Shaping a nanobody to fit RimP

How can one binding surface suit both oily side chains and charges of either sign? That is the problem posed by this site on ribosome maturation factor RimP from a Flavobacteriales bacterium, where a leucine-rich loop lies beside helices bearing aromatic, acidic and basic residues. The structures and binding effects described here all come from calculation, not from experiment.

Target sequence: MPPLLLSILMLNKETLIQLVGDYICENESIFLVYLNISKSNQIEILIDSFDGINIKNCISLSRYIESFLDRDVCDFSLQVASAGLSEPFKVFKQYKKNIGKCVNVFLKTGQELIGKMIDAEEGKGIILETSANKKEGKKKIKIIEQQSLSFDKIDKTKIVISF

Starting nanobody: QVQLQESGGGVVGPGGSLRLACAFSGRPISKFMMAWFRQTPGEERDFVAAILRATGFTSYGDFVEGRFTITRDNAKNTVNLQMNFLKPEDTADYYCAAYEFDLDGDSSLYWGQGTQVTVSS

In silico complex, binder last:
């Protein structure tokens, strides 16, 4: 039984990112959302997909990474999961995936905005569409407004979940 | 039916260079992580270099110290190890290895037969 492959890659964040990239490179719809390794070797990986993520994708990636690690050499824990719907967006591809959907945007000022995200541009921000009824004389009209929100003014963004 | 055959070993003086080749057959080399290991008598195989199957990310053993370079040619179905600034400590049998991950079955590790490198003063 050769101990060979499990010892060739040092357990660190850079190596784990490369293994994840190597696994998902053939499926461009899957992307990394979050990766962390603690000082106690607790590894957390979140993935998502433009086409929807399933538990088999998470299991397969987990097994791929574990095939390079040797539990006889070091203790570690590995959790690979899909990004949760109730969690804030962590990467730009989550914004891109959800163009056209309702989001809740929390600004750094503490202001909260709810609207349809109609566009997103990496490194810049989003365009949020909101509506309000406005009374003009005896009539009520629906006012559709678009506003550009820079990422540096956004604290967090969440999908609006319907029950 | 996967087969690996190393070549390019030989005798060289200190500071010299050798280029090892691994001919891979039976399946496309692009489906495998490829690696080189080395072994001296009575010792376990030491990791030399690896190249990941899809991204081409490379990794080297600490003793390499920038002297070796692994490359892969998917069109020729080969992996190579360029070894420069060779030292007597590099004397060993060098083995090509291929690794294939399989989600539903056992992952597979294939070995070549080895090629001898001797660095003599």
């Amino acid at each position: 039984m050769p101990p060979l492959l499990l010892s060739i890659l040092m357990l660190n964040k850079e190596t784990l990112i490369q293994l994840v990239g190597d696994y998902i490179c053939e499926n461009e719809s899957i992307f990394l959302v979050y990766l962390n390794i603690s000082k106690s070797n607790q590894i957390e990986i979140l993935i998502d997909s433009f086409d929807g993520i399933n538990i088999k994708n998470c299991i397969s990636l987990s097994r791929y990474i574990e095939s390079f690690l040797d539990r006889d050499v070091c203790d570690f824990s590995l959790q690979v999961a899909s990004a949760g719907l109730s969690e804030p967006f962590k990467v730009f591809k989550q914004y891109k995936k959800n163009i056209g959907k309702c989001v809740n945007v929390f600004l750094k000022t503490g202001q909260e905005l709810i609207g349809k995200m109609i566009d997103a541009e990496e490194g810049k921000g989003i365009i949020l569409e909101t509506s309000a009824n406005k009374k003009e004389g005896k009539k009520k009209i629906k006012i559709i407004e678009q506003q550009s929100l820079s990422f540096d003014k956004i604290d967090k963004t969440k999908i609006v979940i319907s029950f | 039916q996967v087969q690996l055959q190393e070549s390019g070993g030989g005798v060289v003086g200190p500071g010299g260079s050798l280029r090892l080749a691994c001919a891979f057959s039976g399946r496309p080399i692009s489906k495998f992580m490829m690696a080189w290991f080395r072994q001296t008598p009575g010792e376990e195989r030491d990791f030399v270099a690896a190249i990941l199957r899809a991204t081409g990310f490379t990794s080297y053993g600490d003793f390499v110290e920038g002297r070796f370079t692994i490359t892969r040619d998917n069109a020729k179905n080969t992996v190579n190890l360029q070894m420069n600034f060779l030292k007597p400590e590099d004397t060993a049998d060098y083995y090509c290895a291929a690794y294939e991950f399989d989600l539903d079955g056992d992952s597979s590790l294939y070995w070549g037969q080895g090629t001898q490198v001797t660095v003599s003063s």

Each step makes substitutions in the parent, meaning the best design so far. Residues are numbered sequentially along each chain, not by an antibody scheme, and CDR1, CDR2 and CDR3 are the binder's variable loops.

Step 1. In CDR3, the binder's Phe101 rests against the target's Arg63 and Tyr64. What happens when F101A removes its ring?

Prediction: Modelled binding is about the same, and the parent stays. Ala101 still touches target Tyr64. The binder's Leu103 shifts onto that tyrosine and its Tyr99 engages target Ser67 more fully, which may compensate for the missing ring.

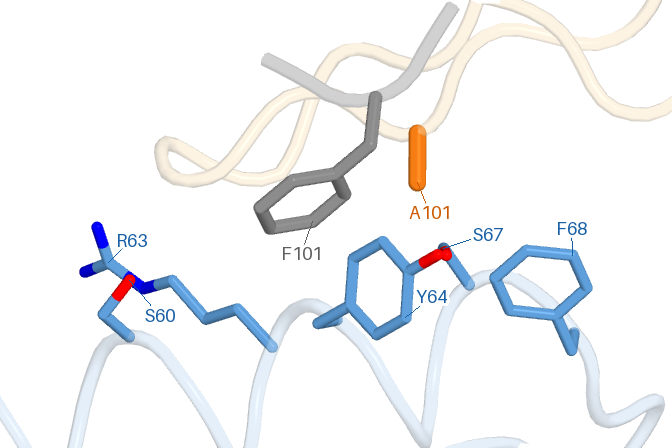
F101A with target Ser60, Arg63, Tyr64, Ser67 and Phe68; close-ups show the old side chain gray, the new one orange and target residues blue. The close-ups each come from a single predicted structure, whose polar contacts are dashed; a bond that most other predictions lack is treated as absent in the text.

Step 2. In CDR2, Leu52 contacts the target's Gln18, Leu19 and Asp22, while Thr55 touches Gly21 and hydrogen-bonds to Asp22. In CDR3, Tyr99 meets target Leu5 and Phe68 and hydrogen-bonds to Ser67. How do L52I, T55N and Y99R fare together?

Prediction: The calculation strongly disfavors them, and they are dropped. No reliable binding arrangement emerges, so contacts cannot explain the result. Placing a charged arginine against oily residues is one plausible cost.

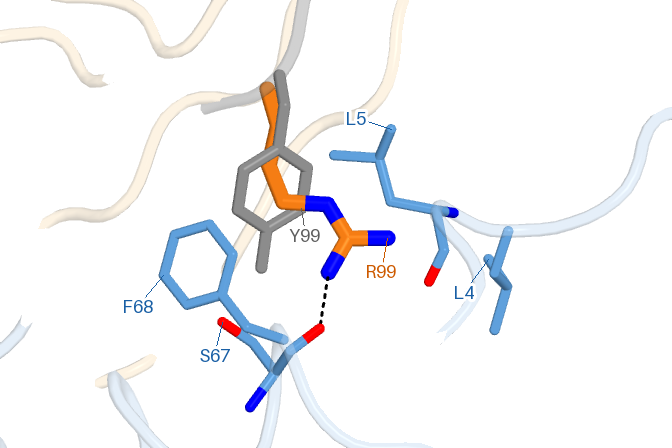
Y99R with target Leu4, Leu5, Ser67 and Phe68.

Step 3. Met33 in CDR1 touches the target's Leu5, Ile8 and Phe68. In CDR2, Ala50 grazes target Ile8, and Ala54 lies against Asp22 and Cys25. What follows from M33E, A50M and A54R?

Prediction: The calculation has no clear preference, so the parent remains. Met50 reaches target Leu5 and Phe68, and Arg54 forms salt bridges with Asp22 and Glu26. However, the binder's Arg53 loses its own bridge to Glu26, and Glu33, though hydrogen-bonded to target Tyr64, sits near the like-charged Asp22. Gains and costs may cancel.

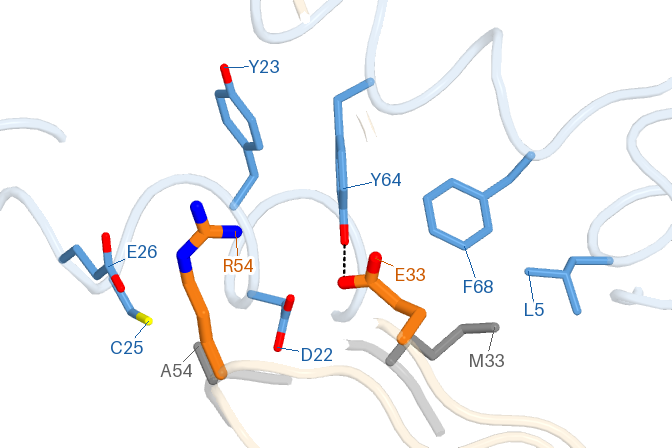
A54R and M33E with target Leu5, Asp22, Glu26, Tyr64 and Phe68.

Step 4. The binder's Leu52 sits against target Gln18, Leu19 and Asp22. What does L52I do alone?

Prediction: It gives a poorer predicted binder and is discarded. Ile52 touches only target Asp22, and the binder's Thr55 loses its backbone hydrogen bond to that residue. Isoleucine matches leucine in size but branches nearer the backbone, so shape probably matters here.

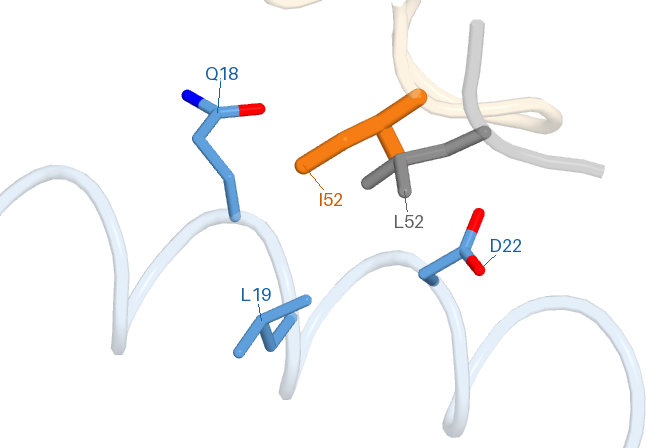
L52I with target Gln18, Leu19 and Asp22.

Step 5. Leu103 in CDR3 contacts the target's Ser60 and Arg63. What if L103F is paired with L52R, at the binder position facing target Gln18, Leu19 and Asp22?

Prediction: This is a much poorer predicted binder, and the parent stands. The modelled complex is too uncertain to read. Arginine might seem a natural partner for target Asp22, but it may sacrifice leucine's fit; the bulkier Phe103 could also be responsible.

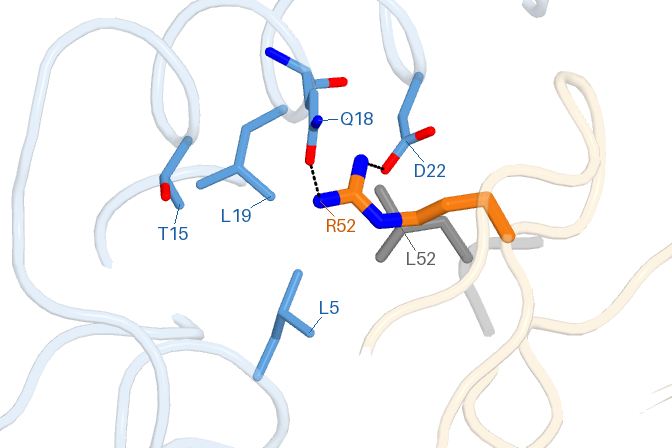
L52R with target Leu5, Thr15, Gln18, Leu19 and Asp22.

Step 6. The binder's Met33 touches target Leu5, Ile8 and Phe68, whereas Ser107 in CDR3 has no lasting partner. How does the design respond to M33P and S107D?

Prediction: The pair is favored by the calculation, giving a new parent. Asp107 forms a salt bridge with target Arg63, and Pro33 keeps only the Phe68 contact. The binder's Leu52 now reaches Phe68 too, and its Lys31 replaces Arg53 as the partner of target Glu26. The new charge pairing, a stiffer CDR1 or both could account for the gain.

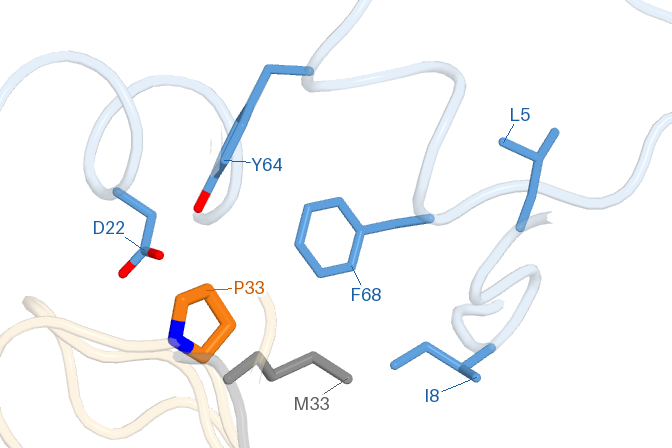
M33P with target Leu5, Ile8, Asp22, Tyr64 and Phe68.

Step 7. In this parent, Leu103 only brushes the target's Tyr23, Lys56, Ser60 and Arg63. What is the effect of L103P?

Prediction: Computed binding hardly changes, and leucine is retained. Pro103 makes a backbone hydrogen bond to target Arg63. The leucine side chain apparently contributes little here.

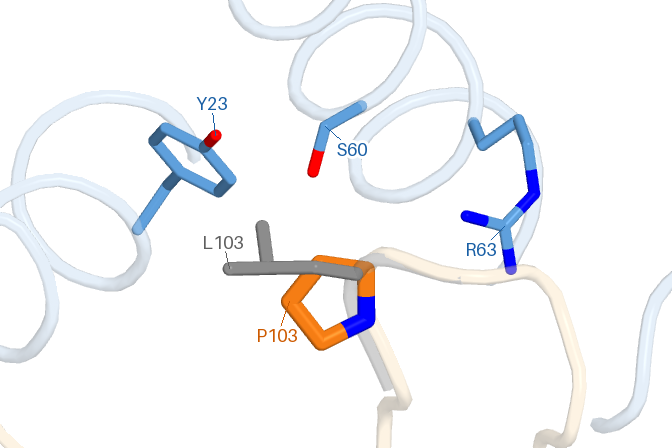
L103P with target Tyr23, Ser60 and Arg63.

Step 8. Arg53 in CDR2 now holds target Asp22 through a salt bridge and hydrogen bonds. The binder's Tyr99 contacts target Leu6, Tyr64, Ser67 and Phe68, and its Phe101 contacts target Tyr23, Ser60, Arg63 and Tyr64. What comes of R53F, Y99R and F101Y?

Prediction: The combination is heavily disfavored and is set aside. There is no trustworthy structure to inspect. Phenylalanine cannot form a salt bridge, and Y99R again accompanies a large decline, but no single substitution can be blamed.

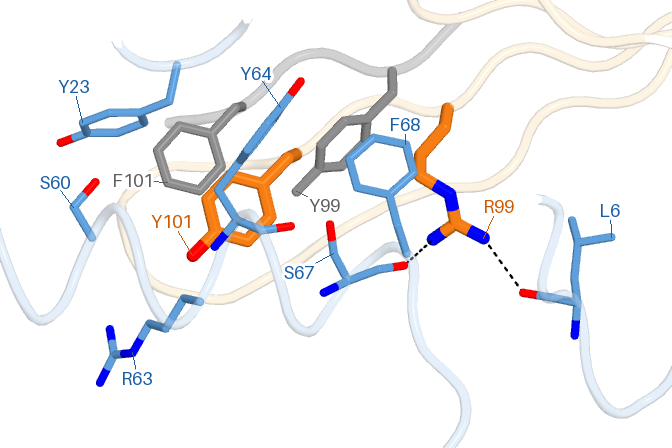
Y99R and F101Y with target Leu6, Tyr23, Arg63, Tyr64 and Phe68.

Step 9. The binder's Tyr99 and Phe101 both lean on target Tyr64, and the backbone of its Asp102 hydrogen-bonds to target Arg63. How do Y99F, F101I and D102N compare with the parent?

Prediction: They make a poorer predicted binder and are not kept. Phe99 has no stable contact, Ile101 touches only target Tyr64, and Asn102 scarcely reaches Arg63. The binder's Asp104 also loses its salt bridge to target Lys56. Removing the hydroxyl that bonded to target Ser67, along with a nearby ring, may unseat CDR3.

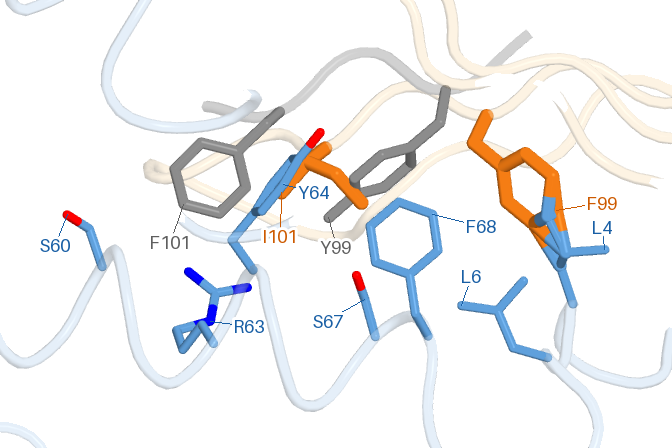
Y99F and F101I with target Leu6, Arg63, Tyr64, Ser67 and Phe68.

Step 10. With the binder's Asp102 hydrogen-bonded to target Arg63, what does D102N do by itself?

Prediction: The calculation rates it level with the parent, which stays. Asn102 preserves the backbone bond, so the charge seems dispensable. The previous decline therefore more likely involves the two aromatic positions.

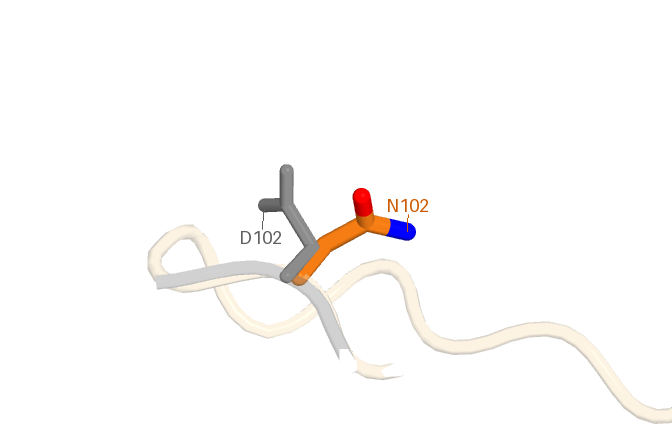
D102N, with no target residue near enough to draw.

Step 11. In CDR3, Phe101 nestles among target Tyr23, Ser60, Arg63 and Tyr64, while Asp104 pairs with target Lys56. Where do F101S and D104W lead?

Prediction: A far poorer predicted binder results, and neither substitution is carried forward. Ser101 makes no persistent contact, and Trp104 lies against target Lys56 and Ile59 without the salt bridge. The added bulk probably cannot repay the loss of both ring and charge pair.

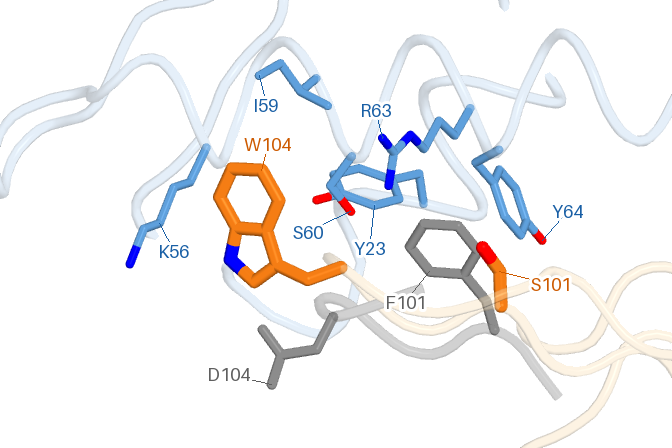
F101S and D104W with target Tyr23, Lys56, Ile59, Arg63 and Tyr64.

Step 12. Ala35 in CDR1 makes only glancing contact with the target's Ile8. How does A35I fare?

Prediction: The variant is a better predicted binder and becomes the parent. Ile35 presses against target Ile8, and the binder's Tyr99 and Asp107 gain contact with target Leu4, though some other contacts lapse. The larger nonpolar side chain probably fills space that alanine leaves empty.

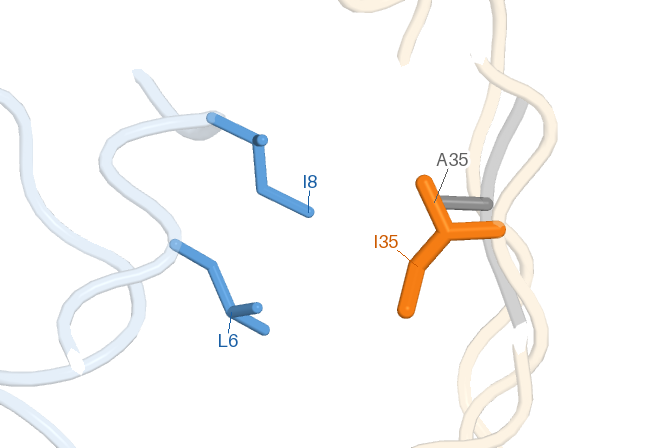
A35I with target Leu6 and Ile8.

Step 13. The binder's Ile35 touches target Ile8, and its Arg53 bridges to target Asp22 while lying along Cys25 and Glu26. What happens with I35V and R53M?

Prediction: The calculation disfavors the pair, leaving the parent in place. Val35 still touches target Ile8, and Met53 keeps a backbone hydrogen bond to Asp22 but has no salt bridge. The lost charge is a likely cause, although the smaller valine may contribute.

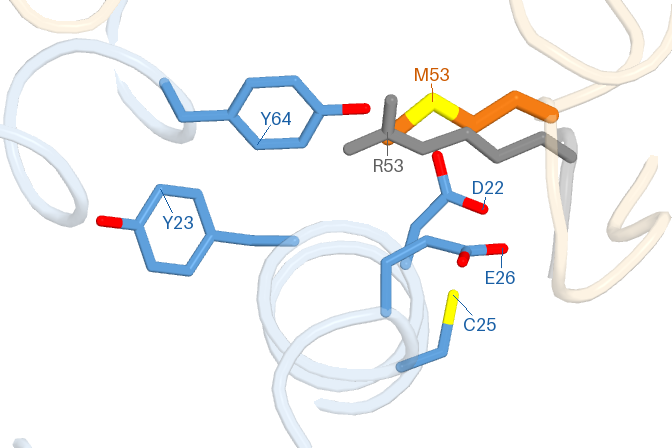
R53M with target Asp22, Tyr23, Cys25, Glu26 and Tyr64.

Step 14. The binder's Ala50 and Ser108 skim target Ile8 and Leu4 respectively, and its Arg53 pairs with target Asp22. What do A50V, R53K and S108H bring?

Prediction: This set is favored by the calculation, and all three enter the parent. Val50 settles against target Ile8, Lys53 keeps the Asp22 salt bridge and adds a hydrogen bond to target Tyr64, and His108 remains peripheral. Fuller packing and the new bond may both help, but their effects are not separated.

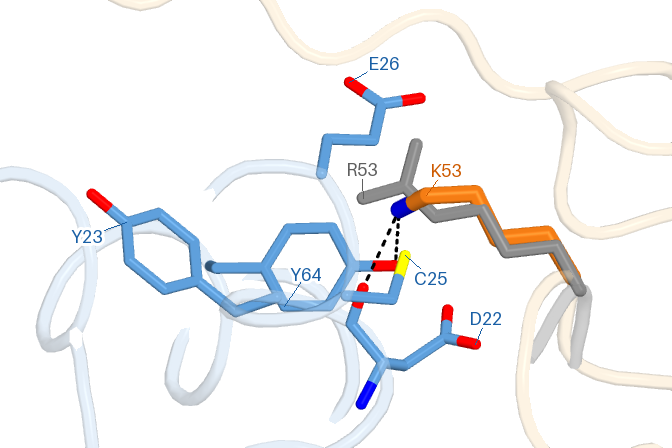
R53K with target Asp22, Tyr23, Cys25, Glu26 and Tyr64.

Step 15. Lys31 in CDR1 now only grazes target Glu26, while Phe101 in CDR3 contacts target Tyr23, Ser60, Arg63 and Tyr64. What is the effect of K31P and F101P?

Prediction: The result is a poorer predicted binder, so the parent is kept. Pro31 stays marginal, and Pro101 touches only target Tyr64. The binder's Lys53 swaps target Asp22 for Glu26 and loses its bond to Tyr64. Lost ring packing or proline's backbone constraints could explain the decline.

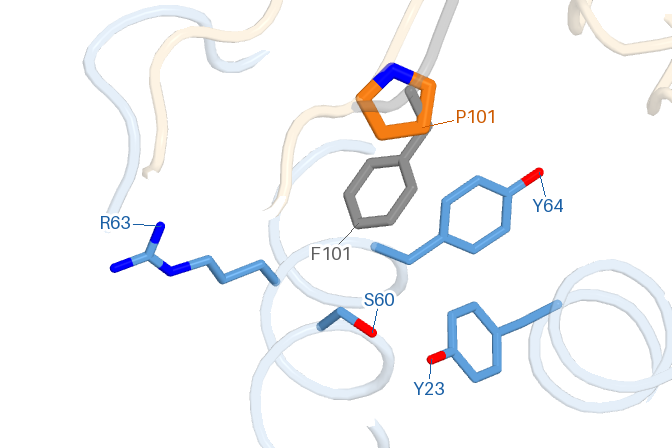
F101P with target Tyr23, Ser60, Arg63 and Tyr64.

The best design comes from step 14 and carries M33P, A35I, A50V, R53K, S107D and S108H. It is a far better predicted binder than the start, with a confidently modelled interface.

Its sequence: QVQLQESGGGVVGPGGSLRLACAFSGRPISKFPMIWFRQTPGEERDFVAVILKATGFTSYGDFVEGRFTITRDNAKNTVNLQMNFLKPEDTADYYCAAYEFDLDGDDHLYWGQGTQVTVSS

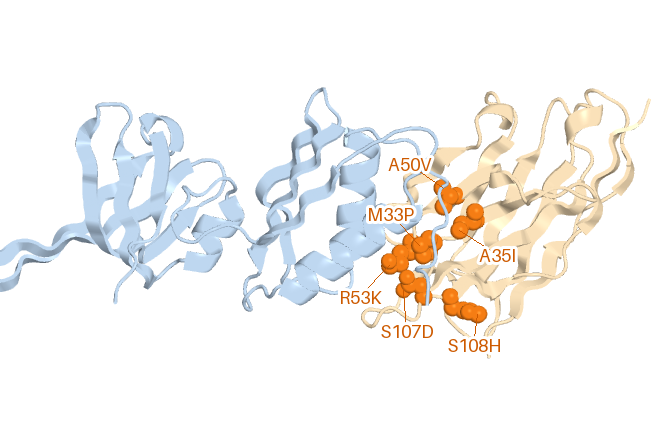
The final complex, with the target pale blue, the binder pale orange and side chains that differ from the start as orange spheres.

For this target, the predictions favor nonpolar cover over its Leu6 and Ile8, supplied by the binder's Ile35, Val50 and Leu109 and framework residues Phe37 and Phe47. Only A35I is shown to help on its own. Around target Asp22, they favor leucine at binder position 52 and a positive side chain at 53, with Pro33 nearby on target Phe68.

In CDR3, the favored design sets Tyr99 against target Ser67 and Phe68, Phe101 against target Arg63 and Tyr64, and an acid at 107 opposite Arg63. Binder positions 102 and 103 tolerate the single substitutions tried.

The calculations argue against isoleucine at 52 and, less directly, against arginine at 52 or 99 or an uncharged residue at 53. Replacing Phe101 calls for caution: alanine is tolerated in the starting design, but every later combination that alters this position is disfavored.